# Side chain by side chain: a minibinder for the Neuralized-like protein 4 NHR domain

A site built largely from loops is an awkward thing to grip. This one, on an NHR domain of human Neuralized-like protein 4, mixes aromatic rings with charges of both signs and exposed backbone groups. A binder has to cover the greasy parts while replacing the hydrogen bonds that the polar parts make with water.

Target sequence: AHRFHSTCGKNVTLEEDGTRAVRAAGYAHGLVFSTKELRAEEVFEVKVEELDEKWAGSLRLGLTTLAPGEMGPGAGGGGPGLPPSLPELRTKTTWMVSSCEVRRDGQLQRMNYGRNLERLGVGSRVGVRRGADDTMHILVDGEDMGPAATGIAKNVWAVLDLYGPVRGVSIVSS

The starting design is a helical minibinder of 92 residues: GEKETAKELEKLNKKLKDDKDKKIRKMAEDILDMVQDAMPIPEMLSLKELEKTIELLEDYLEDVKGIPPNGRKELKKNLKAMKKAYKKKKAQ

This is the structural model for those sequences.
Amino acid sequence: AHRFHSTCGKNVTLEEDGTRAVRAAGYAHGLVFSTKELRAEEVFEVKVEELDEKWAGSLRLGLTTLAPGEMGPGAGGGGPGLPPSLPELRTKTTWMVSSCEVRRDGQLQRMNYGRNLERLGVGSRVGVRRGADDTMHILVDGEDMGPAATGIAKNVWAVLDLYGPVRGVSIVSS
Amino acid sequence: GEKETAKELEKLNKKLKDDKDKKIRKMAEDILDMVQDAMPIPEMLSLKELEKTIELLEDYLEDVKGIPPNGRKELKKNLKAMKKAYKKKKAQ
Repeated sequence: AHRFHSTCGKNVTLEEDGTRAVRAAGYAHGLVFSTKELRAEEVFEVKVEELDEKWAGSLRLGLTTLAPGEMGPGAGGGGPGLPPSLPELRTKTTWMVSSCEVRRDGQLQRMNYGRNLERLGVGSRVGVRRGADDTMHILVDGEDMGPAATGIAKNVWAVLDLYGPVRGVSIVSS
Repeated sequence: GEKETAKELEKLNKKLKDDKDKKIRKMAEDILDMVQDAMPIPEMLSLKELEKTIELLEDYLEDVKGIPPNGRKELKKNLKAMKKAYKKKKAQ
């Protein structure tokens, strides 16, 4: 997966032929999706390019069974089908990590997972991997933080939320 | 709802731009940005996010004059929800 899907949050601008995503306004409405489903063991990884330290929070990321191509006919991102934040994406099944917390469809499942994503800086790398054992793993600077969640569906896309301080990210080629 | 509150607060903020107190101007801008984009759902915030949001809402409601009644009511409702979520998350 080398590109962000054209379906994205209303505050998102895609650049660099879809390899860079920037939240151009506000602090939310920053959802972005991989263009393709993740294969087993495939890592979808981004690098933090810009921060807006006016806001608190962290990058949010995970896996979703919501295919971005199935969102609204002809709308260019930000349509009524996309919520302002990843925890609010509940039309299908979504697993996500933010700060040190793991959530499923917005519901807290674990605390103290991995490294605190609130502490990412410009240049930090963050990735998500769907394990062949139906797990979700988060990677920080190339280090696997271990299984965040289990029971991950087979057909999932990577999803990220350019939330709060995280204004811009770029895809790290595999 | 949020759209009406955002319009009311935007009108207030035009008056506050001439306020000499820098803290008042900054709080007004931050609150308007939050309301215009989307109020956060308290249960989805970290302890650090909750602390910062509660402080901002409390300071705004205490120090800013001229907040329209409906806007004040909506912000107080959000503040109460933030405090409840904070206590719950802190106890975990």

All structures and binding outcomes here are computed predictions, with no laboratory measurement behind them. Each design makes one substitution in the parent, meaning the best binder so far, and is judged against it.

## Asp37 to Lys

Changing Asp37 to Lys, in the binder's second helix, ranks worse than the parent. The aspartate hydrogen-bonds to target Asn11 and to the backbone of target Tyr27 and Ala28. With lysine, the binder has no reliable predicted placement. A carboxylate can accept hydrogen bonds from backbone NH groups, a job that a long, positive side chain is unlikely to take over.

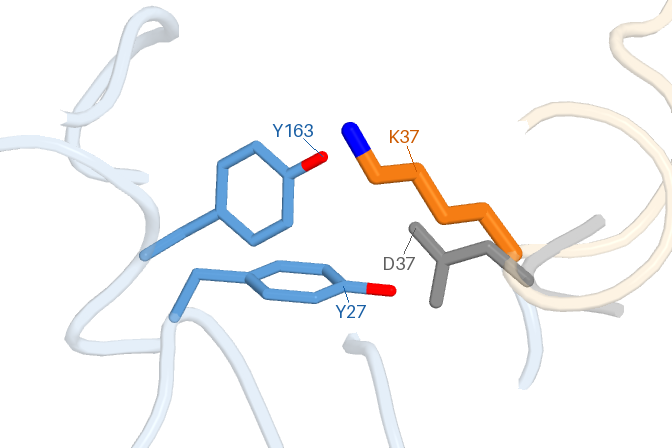
Asp37 to Lys, with the old binder laid onto the new pose, showing the old side chain in gray, the new one in orange and target Tyr27 and Tyr163 in blue. Only one of the repeated predictions is pictured each time, with dashes for its possible hydrogen bonds; a bond that most other predictions lack is treated as absent in the text.

## Met34 to Val

Met34 to Val, also in the second helix, scores level with the parent and is not kept. Methionine rests against target Tyr27, whereas valine meets target Trp55, and binder Asp37 loses its hydrogen bonds to target Asn11 and Tyr27. One aromatic contact may stand in for the other, though it is unclear why the lost bonds cost so little.

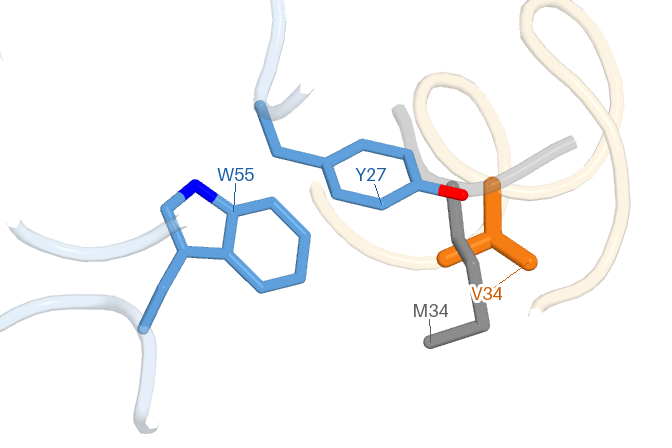
Met34 to Val beside target Tyr27 and Trp55.

## Ala38 to Gly

Ala38 to Gly, in the loop after the second helix, scores far above the parent and is carried forward. Both residues make a backbone hydrogen bond to target Tyr27. Glycine gives up alanine's contact with target Pro84, while binder Asp33 gains one with target Gly26 and binder Asp37 trades that neighbor for target His29.

Glycine allows backbone angles that are costly for other residues, so it may let the helix end settle more comfortably against the target. The modest contact changes alone do not explain so large a gain.

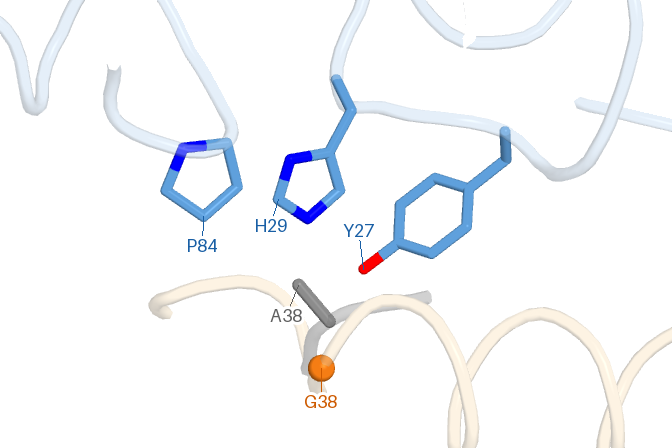
Ala38 to Gly with target Tyr27, His29 and Pro84.

## Asp37 to Val

With Asp37 changed to Val, the design ranks far worse than its new parent. Aspartate nestles against target Tyr27, Ala28 and His29, bonding to that loop's backbone and to target Asn11. The valine design cannot be positioned with confidence. Since neither valine nor lysine can accept those hydrogen bonds, the missing carboxylate is the likely common cause.

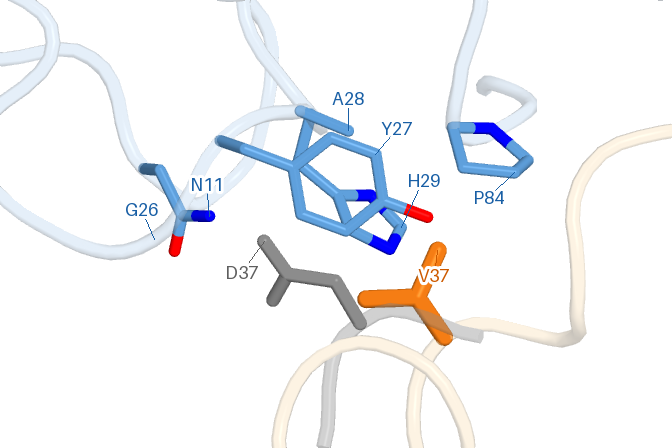
Asp37 to Val among target Asn11, Gly26, Tyr27, Ala28, His29 and Pro84.

## Lys89 to Asn

In the fourth helix, Lys89 to Asn scores below the parent. Lysine forms a salt bridge with target Glu101, although it also lies near the positive Arg103 of the target. The shorter, neutral asparagine makes no lasting contact, and binder Glu43 loses its backbone hydrogen bond to that arginine. The bridge appears to be worth more than the nearby repulsion costs.

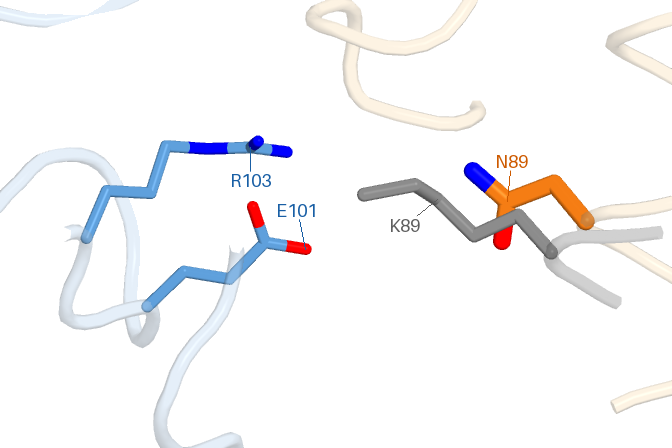
Lys89 to Asn with target Glu101 and Arg103.

## Leu45 to Trp

The loop substitution Leu45 to Trp ranks far worse. Leucine only grazes target Arg60 and Tyr163, yet tryptophan leaves the modelled complex uncertain. Its large double ring may crowd the interface or reshape the binder's loop. Light contact does not necessarily mean spare room.

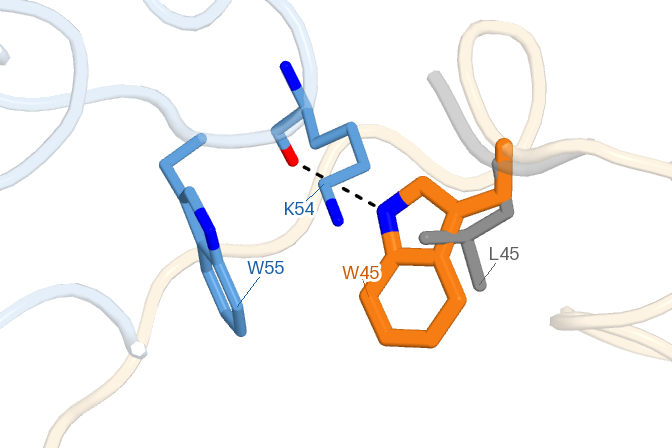
Leu45 to Trp, with the old binder overlaid on the new pose and target Lys54 and Trp55 drawn.

## Met44 to Phe

Met44 to Phe, next door in the loop, ranks better and becomes part of the parent. Methionine lies against target Pro87 and Glu88. Phenylalanine keeps both contacts and reaches target Gly106, while binder Lys48 comes to touch target Glu118. Aromatic rings sit well against proline and the exposed backbone of glycine, which plausibly explains the gain.

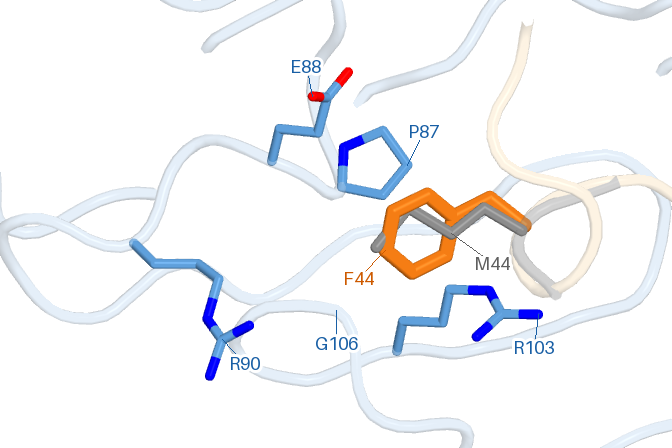
Met44 to Phe with target Pro87, Glu88, Arg90, Arg103 and Gly106.

## Lys52 to Gln

Lys52 to Gln, in the third helix, leaves the ranking essentially unchanged, so lysine stays. Lysine hydrogen-bonds to the backbone of target Glu53 and Lys54 and touches target Ala56. Glutamine bonds to the backbone of target Lys54 and Ala56 and adds contact with target Trp55, though binder Met34 and Asp37 lose their packing against target Tyr27. A flexible hydrogen-bond donor seems sufficient here, charged or not.

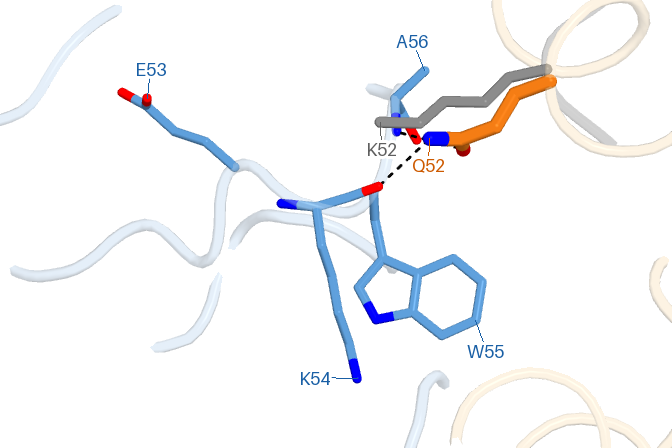
Lys52 to Gln alongside target Glu53, Lys54, Trp55 and Ala56.

## Lys48 to Arg

Swapping Lys48 to Arg in the third helix produces a near tie, and the parent stands. Lysine leans on target Glu118, while arginine only brushes that residue and target Ala56. The charge is preserved and neither side chain forms a salt bridge with the target, which suggests a peripheral role.

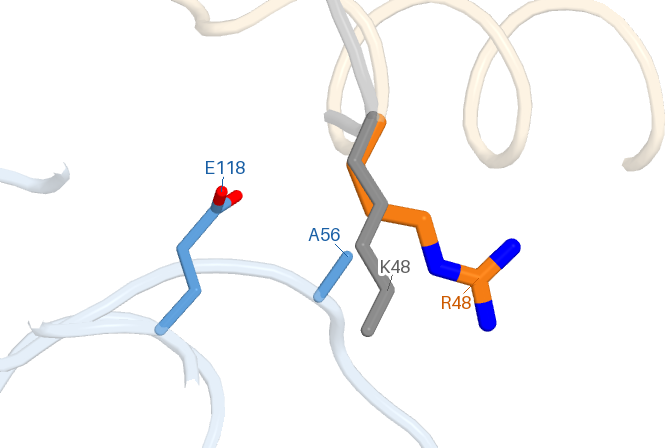
Lys48 to Arg near target Ala56 and Glu118.

## Asn70 to Glu

Asn70 to Glu, in the fourth helix, scores about the same as the parent and is left behind. Neither residue holds a contact with the target, which probably explains why the added charge matters little. Binder Asp30 loses contact with target Trp55, and binder Lys48 with target Glu118, at no evident cost.

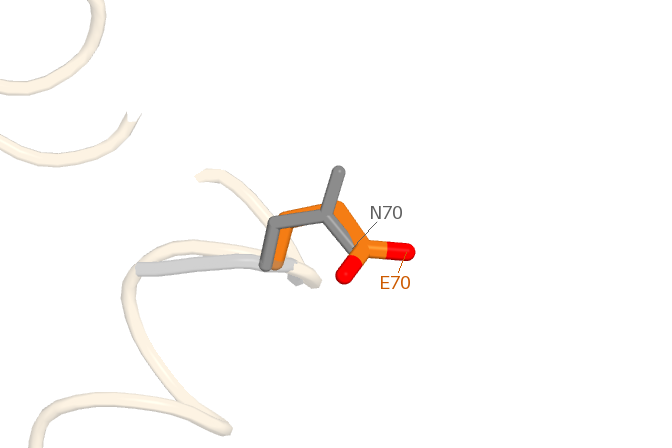
Asn70 to Glu, with no target residue near enough to draw.

## Glu43 to Ser

Back in the loop, Glu43 to Ser scores below the parent. Both residues hydrogen-bond to target Arg103 through their own backbone, so the direct contact does not explain the drop. The effect may be indirect: among other shifts, binder Glu49 loses its salt bridge with target Arg60 and bonds to target Tyr163 instead.

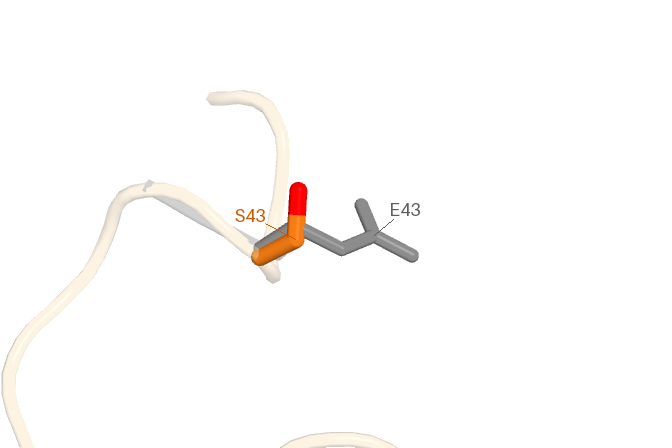
Glu43 to Ser, shown without target residues.

## Lys52 to Phe

Lys52 to Phe falls far below the parent. In place of lysine's hydrogen bonds to the backbone of target Glu53 and Lys54, the prediction offers no dependable arrangement of the two proteins. Glutamine is tolerated here, so lost charge is an unlikely explanation. More probably, a rigid ring with no donor group fits poorly against this polar backbone.

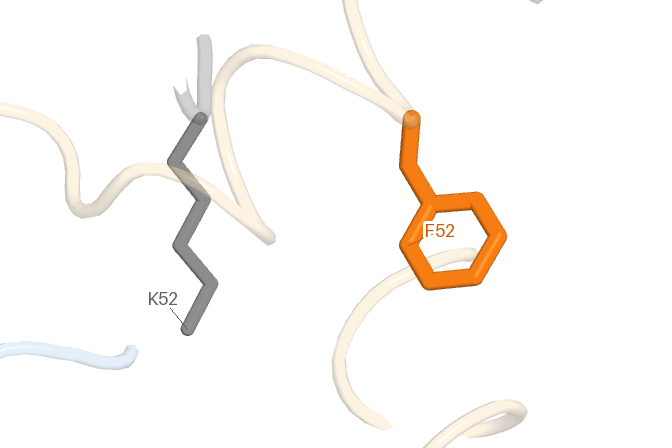
Lys52 to Phe, with the old binder laid onto the new pose and no target residue within drawing range.

## Ala85 to Glu

Ala85 to Glu, in the fourth helix, ranks on a par with the parent and is not adopted. Neither side chain steadily engages the target, so the glutamate can presumably stay in water. Some distant contacts drop out, including the hydrogen bond from binder Asp37 to target Asn11, suggesting that this particular bond is dispensable.

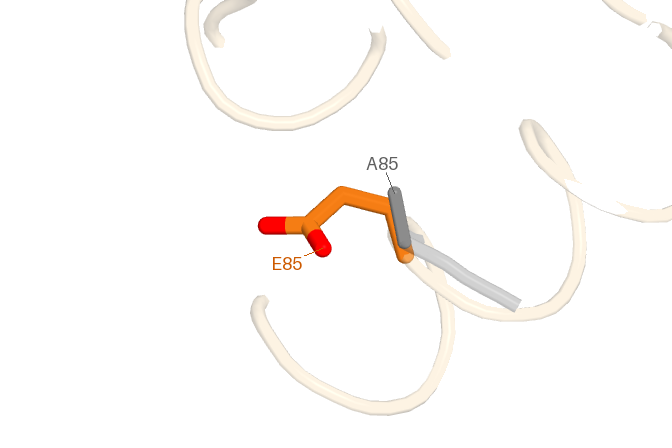
Ala85 to Glu, with no target residue close enough to show.

## Glu49 to Thr

Changing Glu49 to Thr in the third helix gives a design that ranks far worse. Glutamate lies across target Ala56 and Gly57 and forms a salt bridge with target Arg60, despite the nearby negative charge of target Glu118. Threonine still touches the alanine and hydrogen-bonds to the glycine's backbone, but cannot make the bridge.

Farther away, binder Asp37 loses its hold on target Ala28, and binder Asp30 its salt bridge with target Lys54. Glutamate's reach and charge may therefore help seat the whole binder.

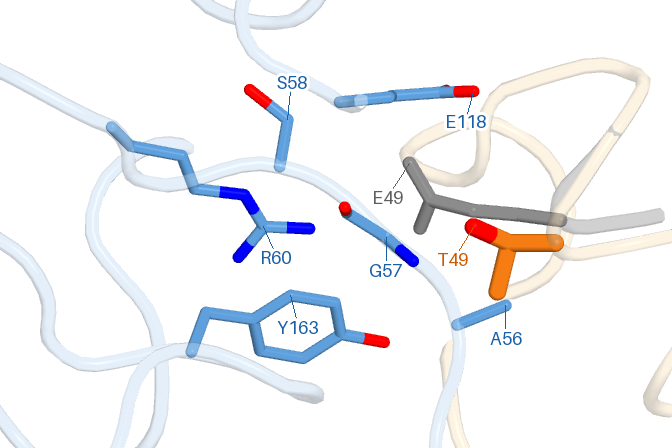
Glu49 to Thr with target Ala56, Gly57, Ser58, Arg60, Glu118 and Tyr163.

## Ser46 to Leu

Ser46 to Leu, in the loop leading into the third helix, scores far below the parent. Serine hydrogen-bonds to target Glu118, and with leucine the binder's position becomes uncertain. Leucine is bulkier and has no hydroxyl, so it would likely crowd the carboxylate without offering it a partner.

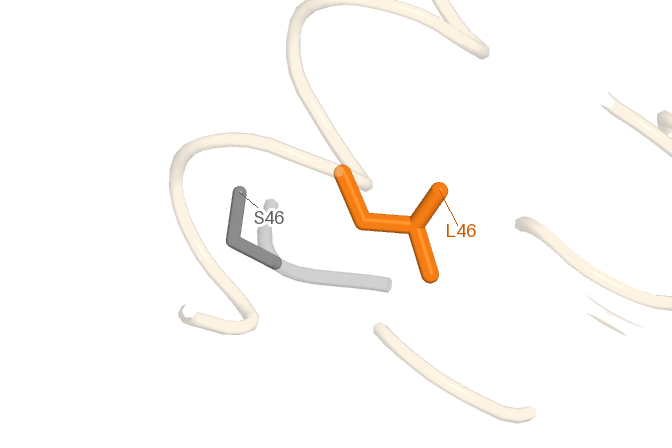
Ser46 to Leu, with the old binder superimposed on the new pose and no target residue close enough to draw.

## Asp30 to Lys

Asp30 to Lys, in the second helix, scores above the parent and is kept. Aspartate forms a salt bridge with target Lys54 and touches target Trp55. The new lysine lies along both and hydrogen-bonds to the backbone of target Lys54. That target residue also loses its bridge to binder Asp33, but pairs with binder Glu29 instead.

The charge reversal probably works because a neighboring acid takes over the ion pair, while lysine's long hydrocarbon stem and terminal amine supply packing and a backbone bond.

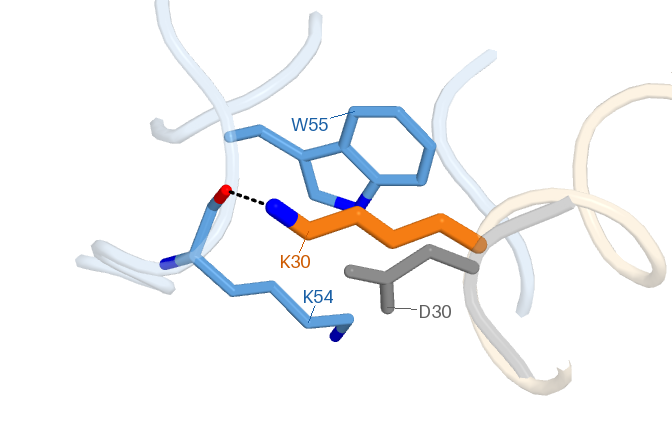
Asp30 to Lys against target Lys54 and Trp55.

## Ala38 to Gly, Met44 to Phe and Asp30 to Lys together

The best design carries these three substitutions. It ranks far better than the start, and its interface is predicted with confidence.

Final sequence: GEKETAKELEKLNKKLKDDKDKKIRKMAEKILDMVQDGMPIPEFLSLKELEKTIELLEDYLEDVKGIPPNGRKELKKNLKAMKKAYKKKKAQ

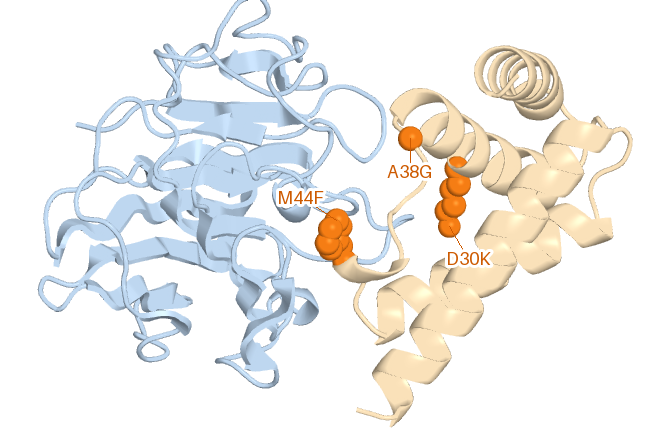
The whole final complex, with the target in pale blue, the binder in pale orange and the side chains that differ from the start as orange spheres.

## What this target wants from a binder

The predictions favor a binder that satisfies the exposed backbone of the target's loops. That means a short carboxylate at binder position 37 for target Tyr27 and Ala28, followed by glycine at 38. Around target Lys54 and Trp55, it means a flexible donor such as lysine or glutamine at binder position 52, and lysine at 30 with an acid beside it at 29.

They also favor an aromatic ring at binder position 44 against target Pro87 and Gly106, a small hydroxyl at 46 for target Glu118, and lysine at 89 for target Glu101. Glutamate is preferred at binder positions 43 and 49, although the reasons are less certain: the first bonds through its backbone, and the second's salt bridge to target Arg60 is absent from the final model.

Binder positions 34, 48, 70 and 85 tolerate the substitutions tried. Predicted binding suffers most when a polar anchor at 37, 46 or 52 becomes hydrophobic, when Glu49 is shortened to threonine, or when a bulky ring replaces Leu45.